Scientist: The target is an archaeal GyrI-like domain-containing protein.

Target sequence: MVVDFAMKRAPKYRVASVRFMGPFNERRIRSEWEGLARWAKSKGLRTGKWFFCEDGAGPRYRFDVAIEIRGAAKSEGKVRIRTLPASPIATVTFNPDDISPRVIYHGLEDWLRGRKKDKTIKRTRAWREVYTGNPWKDSKAWSRAEIQVLVSK

Starting minibinder: EKYKLNDDEELVVAAYRAFRKITGKKILMPPPSFYDVDEEEVKKAAEEILKKSKDLEKAFEKLAKKFSKDPNGEVFFFRLYEVILELKK

Folding the sequences together gives this model.
């Protein structure tokens, strides 16, 4: 199986987000994310990409679900309005029906180590799993999952 | 840039597909280091699988069937294959 890795600079993203601690639980992640989407709709906000992420600076397995937004919005209850920073990333788009995200992270790390010209680039603990919409309801969103691993020099 | 999966990565892909087929679960991102599992038990199981099994795909199918009945078993299963990848590294 072959995957296509790239080095890119991700733009900043303005998001509405909800933070929670693990353990990993797919039903909880879906519930929080879909709840966030309903919140954004109730506020009349335009929405974009969906993010499941860890920022790397906090405690391990402190997760965010986030949805890219446009329009006037204020933080409310557990919903925080914030910016995911513009960042250098190692990235791939893939279909999670074909390959585990876990194998993707392993392959990304091996690929980064093998890069002769960029030996100073290192993976951080920060990552983002990105979809163009609800991955449970939109098969196009699911089939074109993006993983972004934030890197540093 | 094209990256070809190695044999161990392909094997974990097969295990992942078996797990999804049996459970019907979509797996976004398993968190590798916040599993509520006995890490020594996981490591022993991983070493045993790597040492004894000629048919890791069949071994993972068995585990996936077992874990489909346990609401917390998927955490052990995902940590197990992460440790297998780490040991093969």
């Amino acid at each position: 199986m072959v995957v296509d890795f790239a080095m890119k600079r991700a733009p900043k993203y303005r998001v509405a987000s909800v933070r929670f601690m693990g353990p990993f639980n797919e039903r909880r992640i879906r519930s929080e994310w879909e709840g966030l989407a309903r919140w954004a709709k109730s506020k009349g906000l335009r929405t974009g990409k969906w993010f499941f992420c860890e920022d790397g600076a906090g405690p391990r397995y402190r997760f965010d679900v986030a949805i890219e937004i446009r329009g006037a919005a204020k933080s409310e209850g557990k919903v925080r309005i914030r910016t995911l920073p513009a960042s250098p990333i190692a990235t791939v788009t893939f279909n999670p029906d074909d390959i585990s995200p876990r194998v993707i992270y392993h392959g990304l790390e091996d690929w980064l180590r093998g890069r002769k010209k960029d030996k100073t680039i290192k993976r951080t603990r920060a990552w983002r799993e990105v979809y163009t919409g609800n991955p449970w309801k939109d098969s196009k969103a699911w089939s074109r999952a993006e993983i972004q691993v934030l890197v540093s020099k | 840039e094209k990256y070809k999966l190695n044999d161990d990565e392909e094997l974990v892909v097969a295990a992942y597909r078996a797990f999804r087929k049996i459970t019907g679960k979509k797996i976004l991102m398993p968190p590798p280091s916040f599993y509520d599992v006995d890490e020594e038990e996981v490591k022993k199981a991983a070493e045993e699988i790597l040492k004894k099994s000629k048919d890791l795909e069949k071994a993972f199918e068995k585990l996936a069937k077992k874990f489909s009945k346990d609401p917390n078993g998927e955490v052990f299963f995902f940590r197990l294959y992460e440790v297998i990848l780490e040991l093969k590294k």

All structures and binding outcomes here are computed, and none has been tested experimentally.

The first mutant is I27M/E82L, in a binder loop and helix 4. Neither original residue has dependable contacts, as the starting pose is uncertain. Is predicted affinity left intact?

Colleague: Yes, it is about the same. The pose remains uncertain, so we keep the starting design.

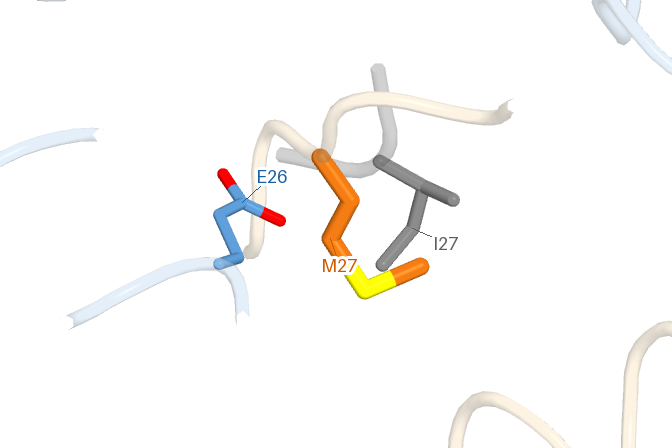
I27M near target Glu26, with the old side chain gray, the new one orange and target residues blue. The close-ups each come from a single predicted structure, whose polar contacts are dashed; the text counts only contacts that most of the models share.

Scientist: L28H/K89Q changes two loop residues, also without known partners. Is it a predicted gain or loss?

Colleague: Seemingly neither. There is still no credible docking, and the starting design stays.

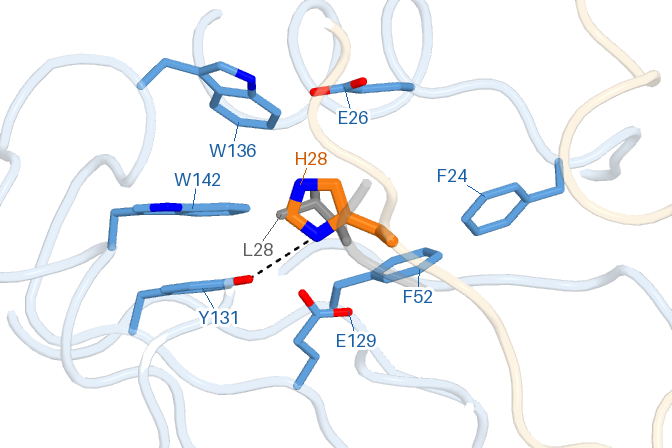
L28H with target Phe24, Tyr131, Trp136 and Trp142.

Scientist: V13N/Y16I alters two unplaced residues in helix 1. Which way does predicted affinity move?

Colleague: Upward, and a defined pose emerges. Asn13 hydrogen-bonds to the target backbone at Asp98 and Ser100 and packs against Ile99 and Val103, while Ile16 rests on target Ser100 and Arg102. An amide can satisfy exposed backbone as valine cannot, which may anchor the helix, though the substitutions share the credit. This becomes the working design.

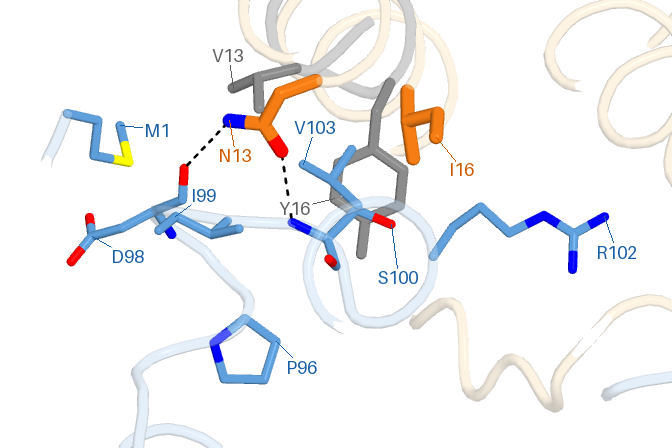
V13N/Y16I with target Asp98, Ile99, Ser100, Arg102 and Val103.

Scientist: In helix 1, Glu9 leans on target Val103, while Glu74 in helix 4 has no consistent partner. Does E9S/E74P improve predicted binding?

Colleague: No, it worsens, and the pose becomes unreliable. Serine may be too short to cover Val103, and proline may disturb helix 4.

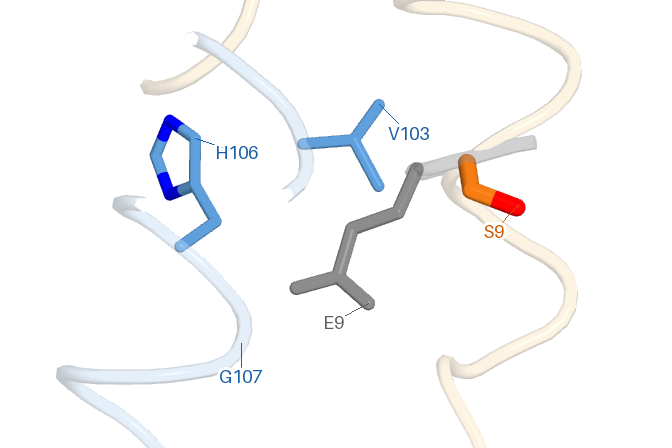
E9S with target Val103, His106 and Gly107.

Scientist: Y3Q/E9R changes Glu9 again, plus Tyr3 in the binder's first strand. Tyr3 pairs with the backbone of target Val3, hydrogen-bonds to Asp110, and packs against Val3, Phe5, Gly107, Asp110 and Trp111. Does predicted affinity hold?

Colleague: No, it drops sharply, leaving no trustworthy pose. Glutamine probably cannot fill the ring's place, although the charge reversal at position 9 could also contribute.

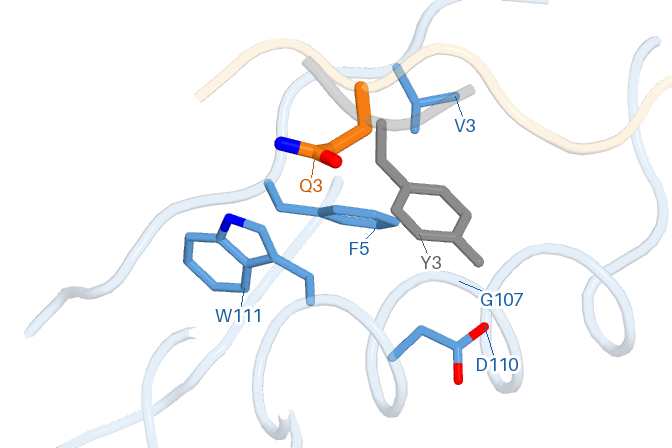
Y3Q with target Val3, Phe5, Asp110 and Trp111.

Scientist: N13A/F34L replaces the asparagine bonded to the target backbone and a loop phenylalanine lying against target Arg102. Gain or loss?

Colleague: A predicted loss, with the docking again uncertain. Alanine cannot make the side-chain hydrogen bonds, a plausible cause, but the lost aromatic ring may matter too.

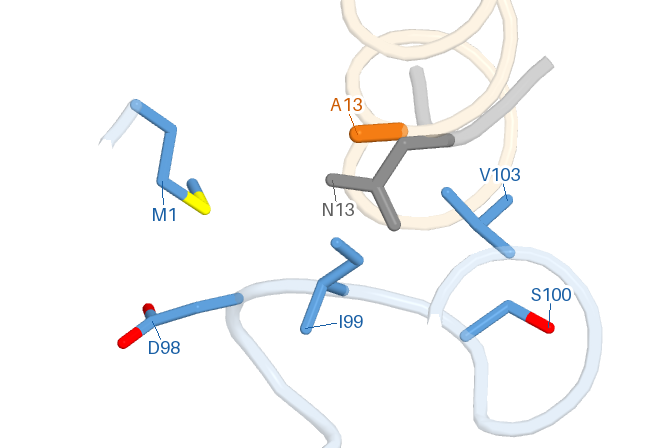
N13A with target Asp98, Ile99, Ser100 and Val103.

Scientist: In that loop, Ser33 grazes target Phe24 and Tyr61, and Tyr35 grazes Tyr61. Where does S33E/Y35P send affinity?

Colleague: Likely nowhere. Glu33 only brushes target Arg60 and Arg123, and Pro35 brushes Tyr61. Both positions seem peripheral, and the working design stands.

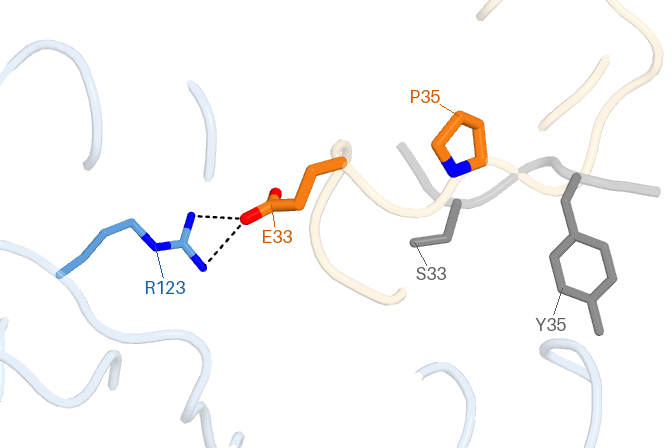
S33E/Y35P near target Arg123, with the old binder laid onto the new pose.

Scientist: E9L/Y35L revisits the binder's contacts with Val103 and, faintly, Tyr61. Does it improve predicted binding?

Colleague: No, it is roughly neutral and is not kept. Leu9 packs on target Val103 and His106, while Leu35 skims Arg60 and Tyr61. Binder Ile16 loses target Arg102, and Pro30 loses Phe63. Position 9 apparently can do without its charge here if packing remains.

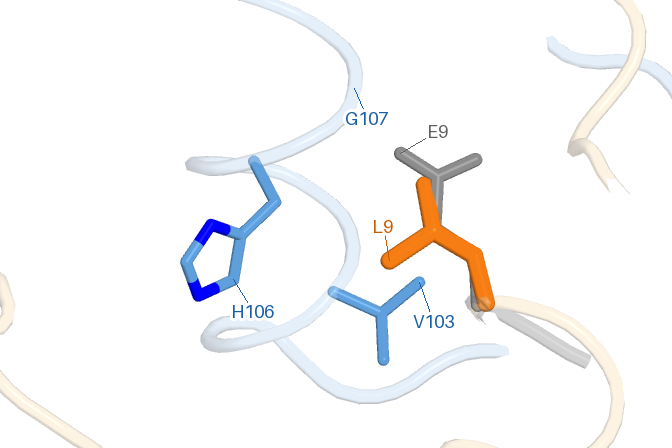
E9L with target Val103, His106 and Gly107.

Scientist: Y3L/I27T replaces the tyrosine against target Phe5 and Trp111, and a loop isoleucine just reaching Glu26, Pro101 and Trp142. Does predicted affinity survive?

Colleague: No, it falls steeply, and the pose is no longer dependable. Ile27 contributes little contact, so I suspect Tyr3. Leucine is hydrophobic but lacks both the flat ring and the hydroxyl for Asp110.

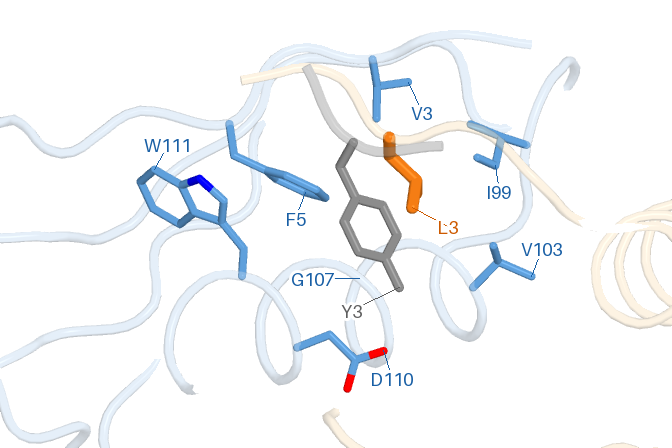
Y3L with target Phe5, Asp110 and Trp111.

Scientist: Next is E1L/K26R. Binder Glu1 makes backbone bonds to target Asp4 and Phe5, a salt bridge with Arg115, and packs and hydrogen-bonds with Trp111. Loop residue Lys26 bonds through its backbone to target Glu26 and lies against Trp136 and Trp142. Gain or loss?

Colleague: A large predicted loss, with no convincing pose. Leucine cannot pair with Arg115, and arginine's broader tip may fit the tryptophans poorly. Either could be responsible.

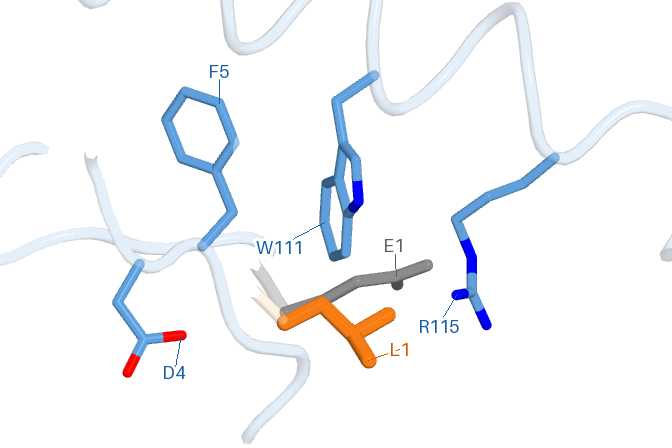
E1L with target Asp4, Phe5, Trp111 and Arg115.

Scientist: Arg17 in helix 1 hydrogen-bonds to the backbone of target Asp97, and Glu74 has no regular contact. Which way does R17K/E74D shift affinity?

Colleague: Likely downward. Lys17 only grazes Asp97 and Asp98. Asp74 meets target Phe24 but sits near the like-charged Glu26, and binder Pro30 loses Phe63. Lysine's shorter reach and the repulsion are both plausible costs.

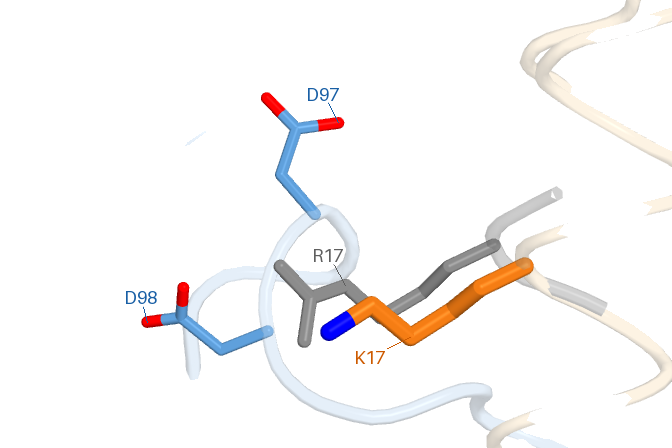
R17K with target Asp97 and Asp98.

Scientist: E9S/N13S shortens two residues that touch target Val103, including the one bonded to Asp98 and Ser100. Does predicted binding improve?

Colleague: No, it weakens, and the docking becomes doubtful. Serine is polar, but probably too short to reproduce either residue's contacts.

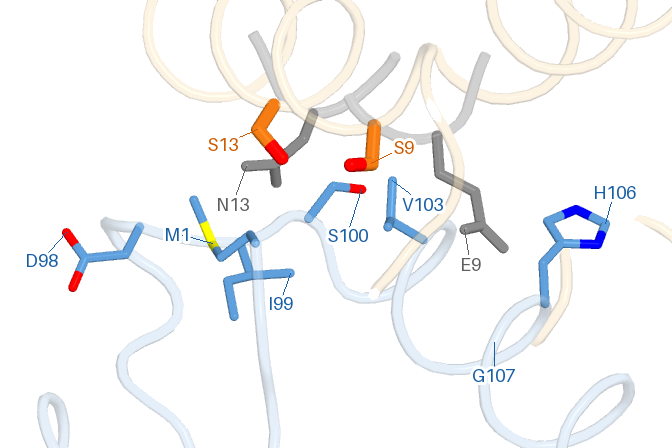
E9S/N13S with target Asp98, Ser100, Val103 and His106.

Scientist: Val12 in helix 1 packs on target Val103, and Met29 in the loop packs on Arg102. Does V12M/M29G leave affinity intact?

Colleague: Predicted affinity actually rises greatly. Met12 still touches Val103, and Gly29 makes a backbone hydrogen bond to target Glu129. Binder Ile27 gains a backbone bond to Glu26, Pro30 reaches Tyr105, and Arg20 reaches Trp142. In exchange, Asn13 leaves target Ile99, Pro30 leaves Phe63, and Pro31 leaves Trp127. Glycine may let the loop settle closer, though Met12 could contribute. This is the new working design.

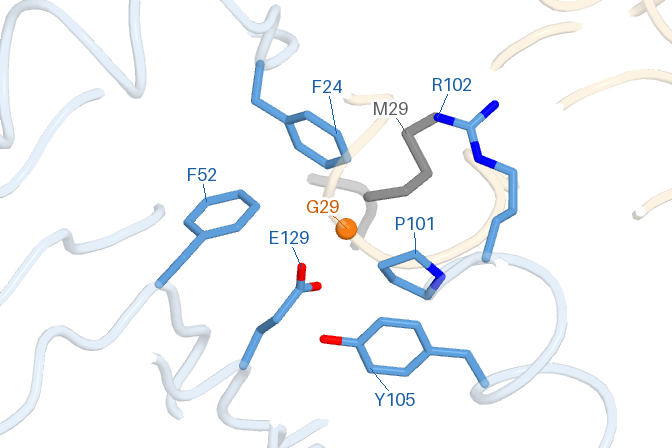
M29G with target Arg102, Tyr105 and Glu129.

Scientist: E1G/P30S removes the glutamate engaging target Trp111 and Arg115, and the loop proline against Phe24, Tyr105 and Trp127. Gain or loss?

Colleague: A heavy predicted loss. Gly1 keeps the backbone bonds but loses Trp111 and Arg115, suggesting that strand pairing alone is insufficient. Ser30 loses Tyr105. Binder Arg20, Pro31 and Phe34 also give up target Trp142, Arg102 and Pro23, respectively, and new contacts elsewhere do not compensate.

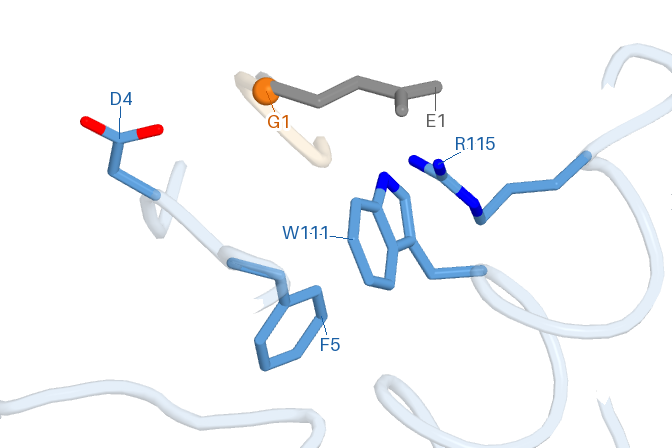
E1G with target Asp4, Phe5, Trp111 and Arg115.

Scientist: Glu9 now packs on target Val103 and His106 and hydrogen-bonds to His106 and the Gly107 backbone, despite nearby Asp110. Phe78 in helix 4 skims Arg102. Which way does E9D/F78Y move affinity?

Colleague: Far downward in the prediction. Asp9 retains only Val103, Tyr78 has no stable partner, and binder Phe34 loses target Pro23 and Tyr61. Aspartate preserves the charge but probably lacks the reach, though F78Y may share the blame.

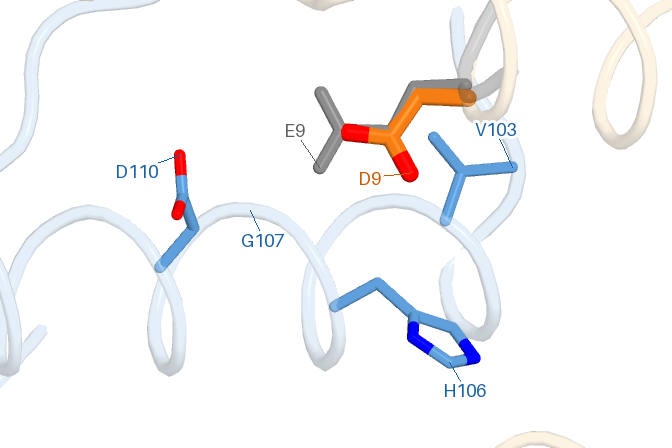
E9D with target Val103, His106, Gly107 and Asp110.

Scientist: P30S/V75Q changes the proline in that aromatic cluster again, with a helix 4 valine that brushes target Arg102. Does predicted binding improve?

Colleague: No, it declines. Ser30 keeps only Trp127, and Gln75 grazes Phe24. Binder Pro31 trades Arg102 for Trp127, and Leu28 picks up Phe24. Both P30S mutants lose Tyr105, suggesting that proline's rigid, nonpolar ring suits this patch.

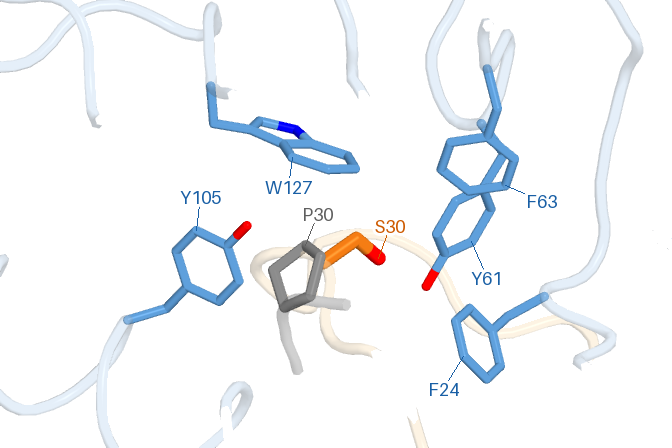
P30S with target Phe24, Tyr105 and Trp127.

Scientist: M12L/G29M changes the methionine on target Val103 and the glycine bonded to Glu129. Is predicted affinity preserved?

Colleague: No, it drops a long way. Leu12 still touches Val103. Met29 packs on target Phe24 and Phe52, but the Glu129 bond disappears, as do the contacts of binder Pro30 with Tyr105, Pro31 with Arg102, and Phe34 with Pro23. The bulk probably displaces the loop, although position 12 changes too.

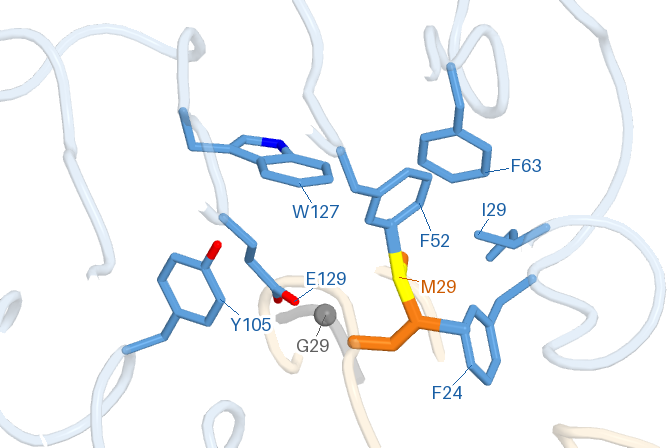
G29M with target Phe24, Phe52, Tyr105 and Glu129.

Scientist: Which design comes out best overall?

Colleague: The one carrying V12M/V13N/Y16I/M29G. It is predicted to bind far better than the start, with a confidently modelled interface.

Final sequence: EKYKLNDDEELMNAAIRAFRKITGKKILGPPPSFYDVDEEEVKKAAEEILKKSKDLEKAFEKLAKKFSKDPNGEVFFFRLYEVILELKK

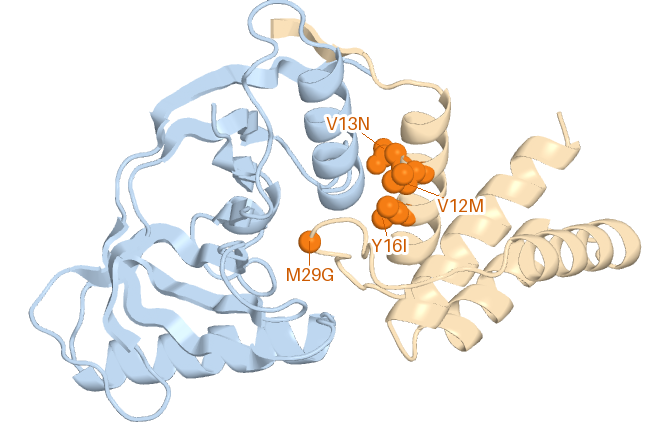
The final complex, with the target pale blue, the binder pale orange and side chains that differ from the start as orange spheres.

Scientist: What does this target want from a binder?

Colleague: The predictions favor three contact regions, though paired substitutions make each individual role an inference.

One is a strand paired with the target's N-terminal strand, with an acidic Glu1 for target Arg115 and Trp111, and an aromatic Tyr3 against Phe5, Asp110 and Trp111.

Another is a helix along target residues 96 to 107. Binder Asn13 and Arg17 supply hydrogen bonds to exposed backbone, and Met12 and Ile16 supply nonpolar packing. Position 9 needs enough length to reach Val103 and His106, as glutamate or leucine does.

The third is a close-fitting loop, with Lys26 and Leu28 on target Trp136 and Trp142, Gly29 bonded to Glu129, and Pro30 among Phe24, Tyr105 and Trp127. Positions 33 and 35 appear tolerant.

The predictions argue against removing the acid at position 1 or the rings at 3 and 30, shortening the side chains at 9, 13 or 17, and adding bulk at 29.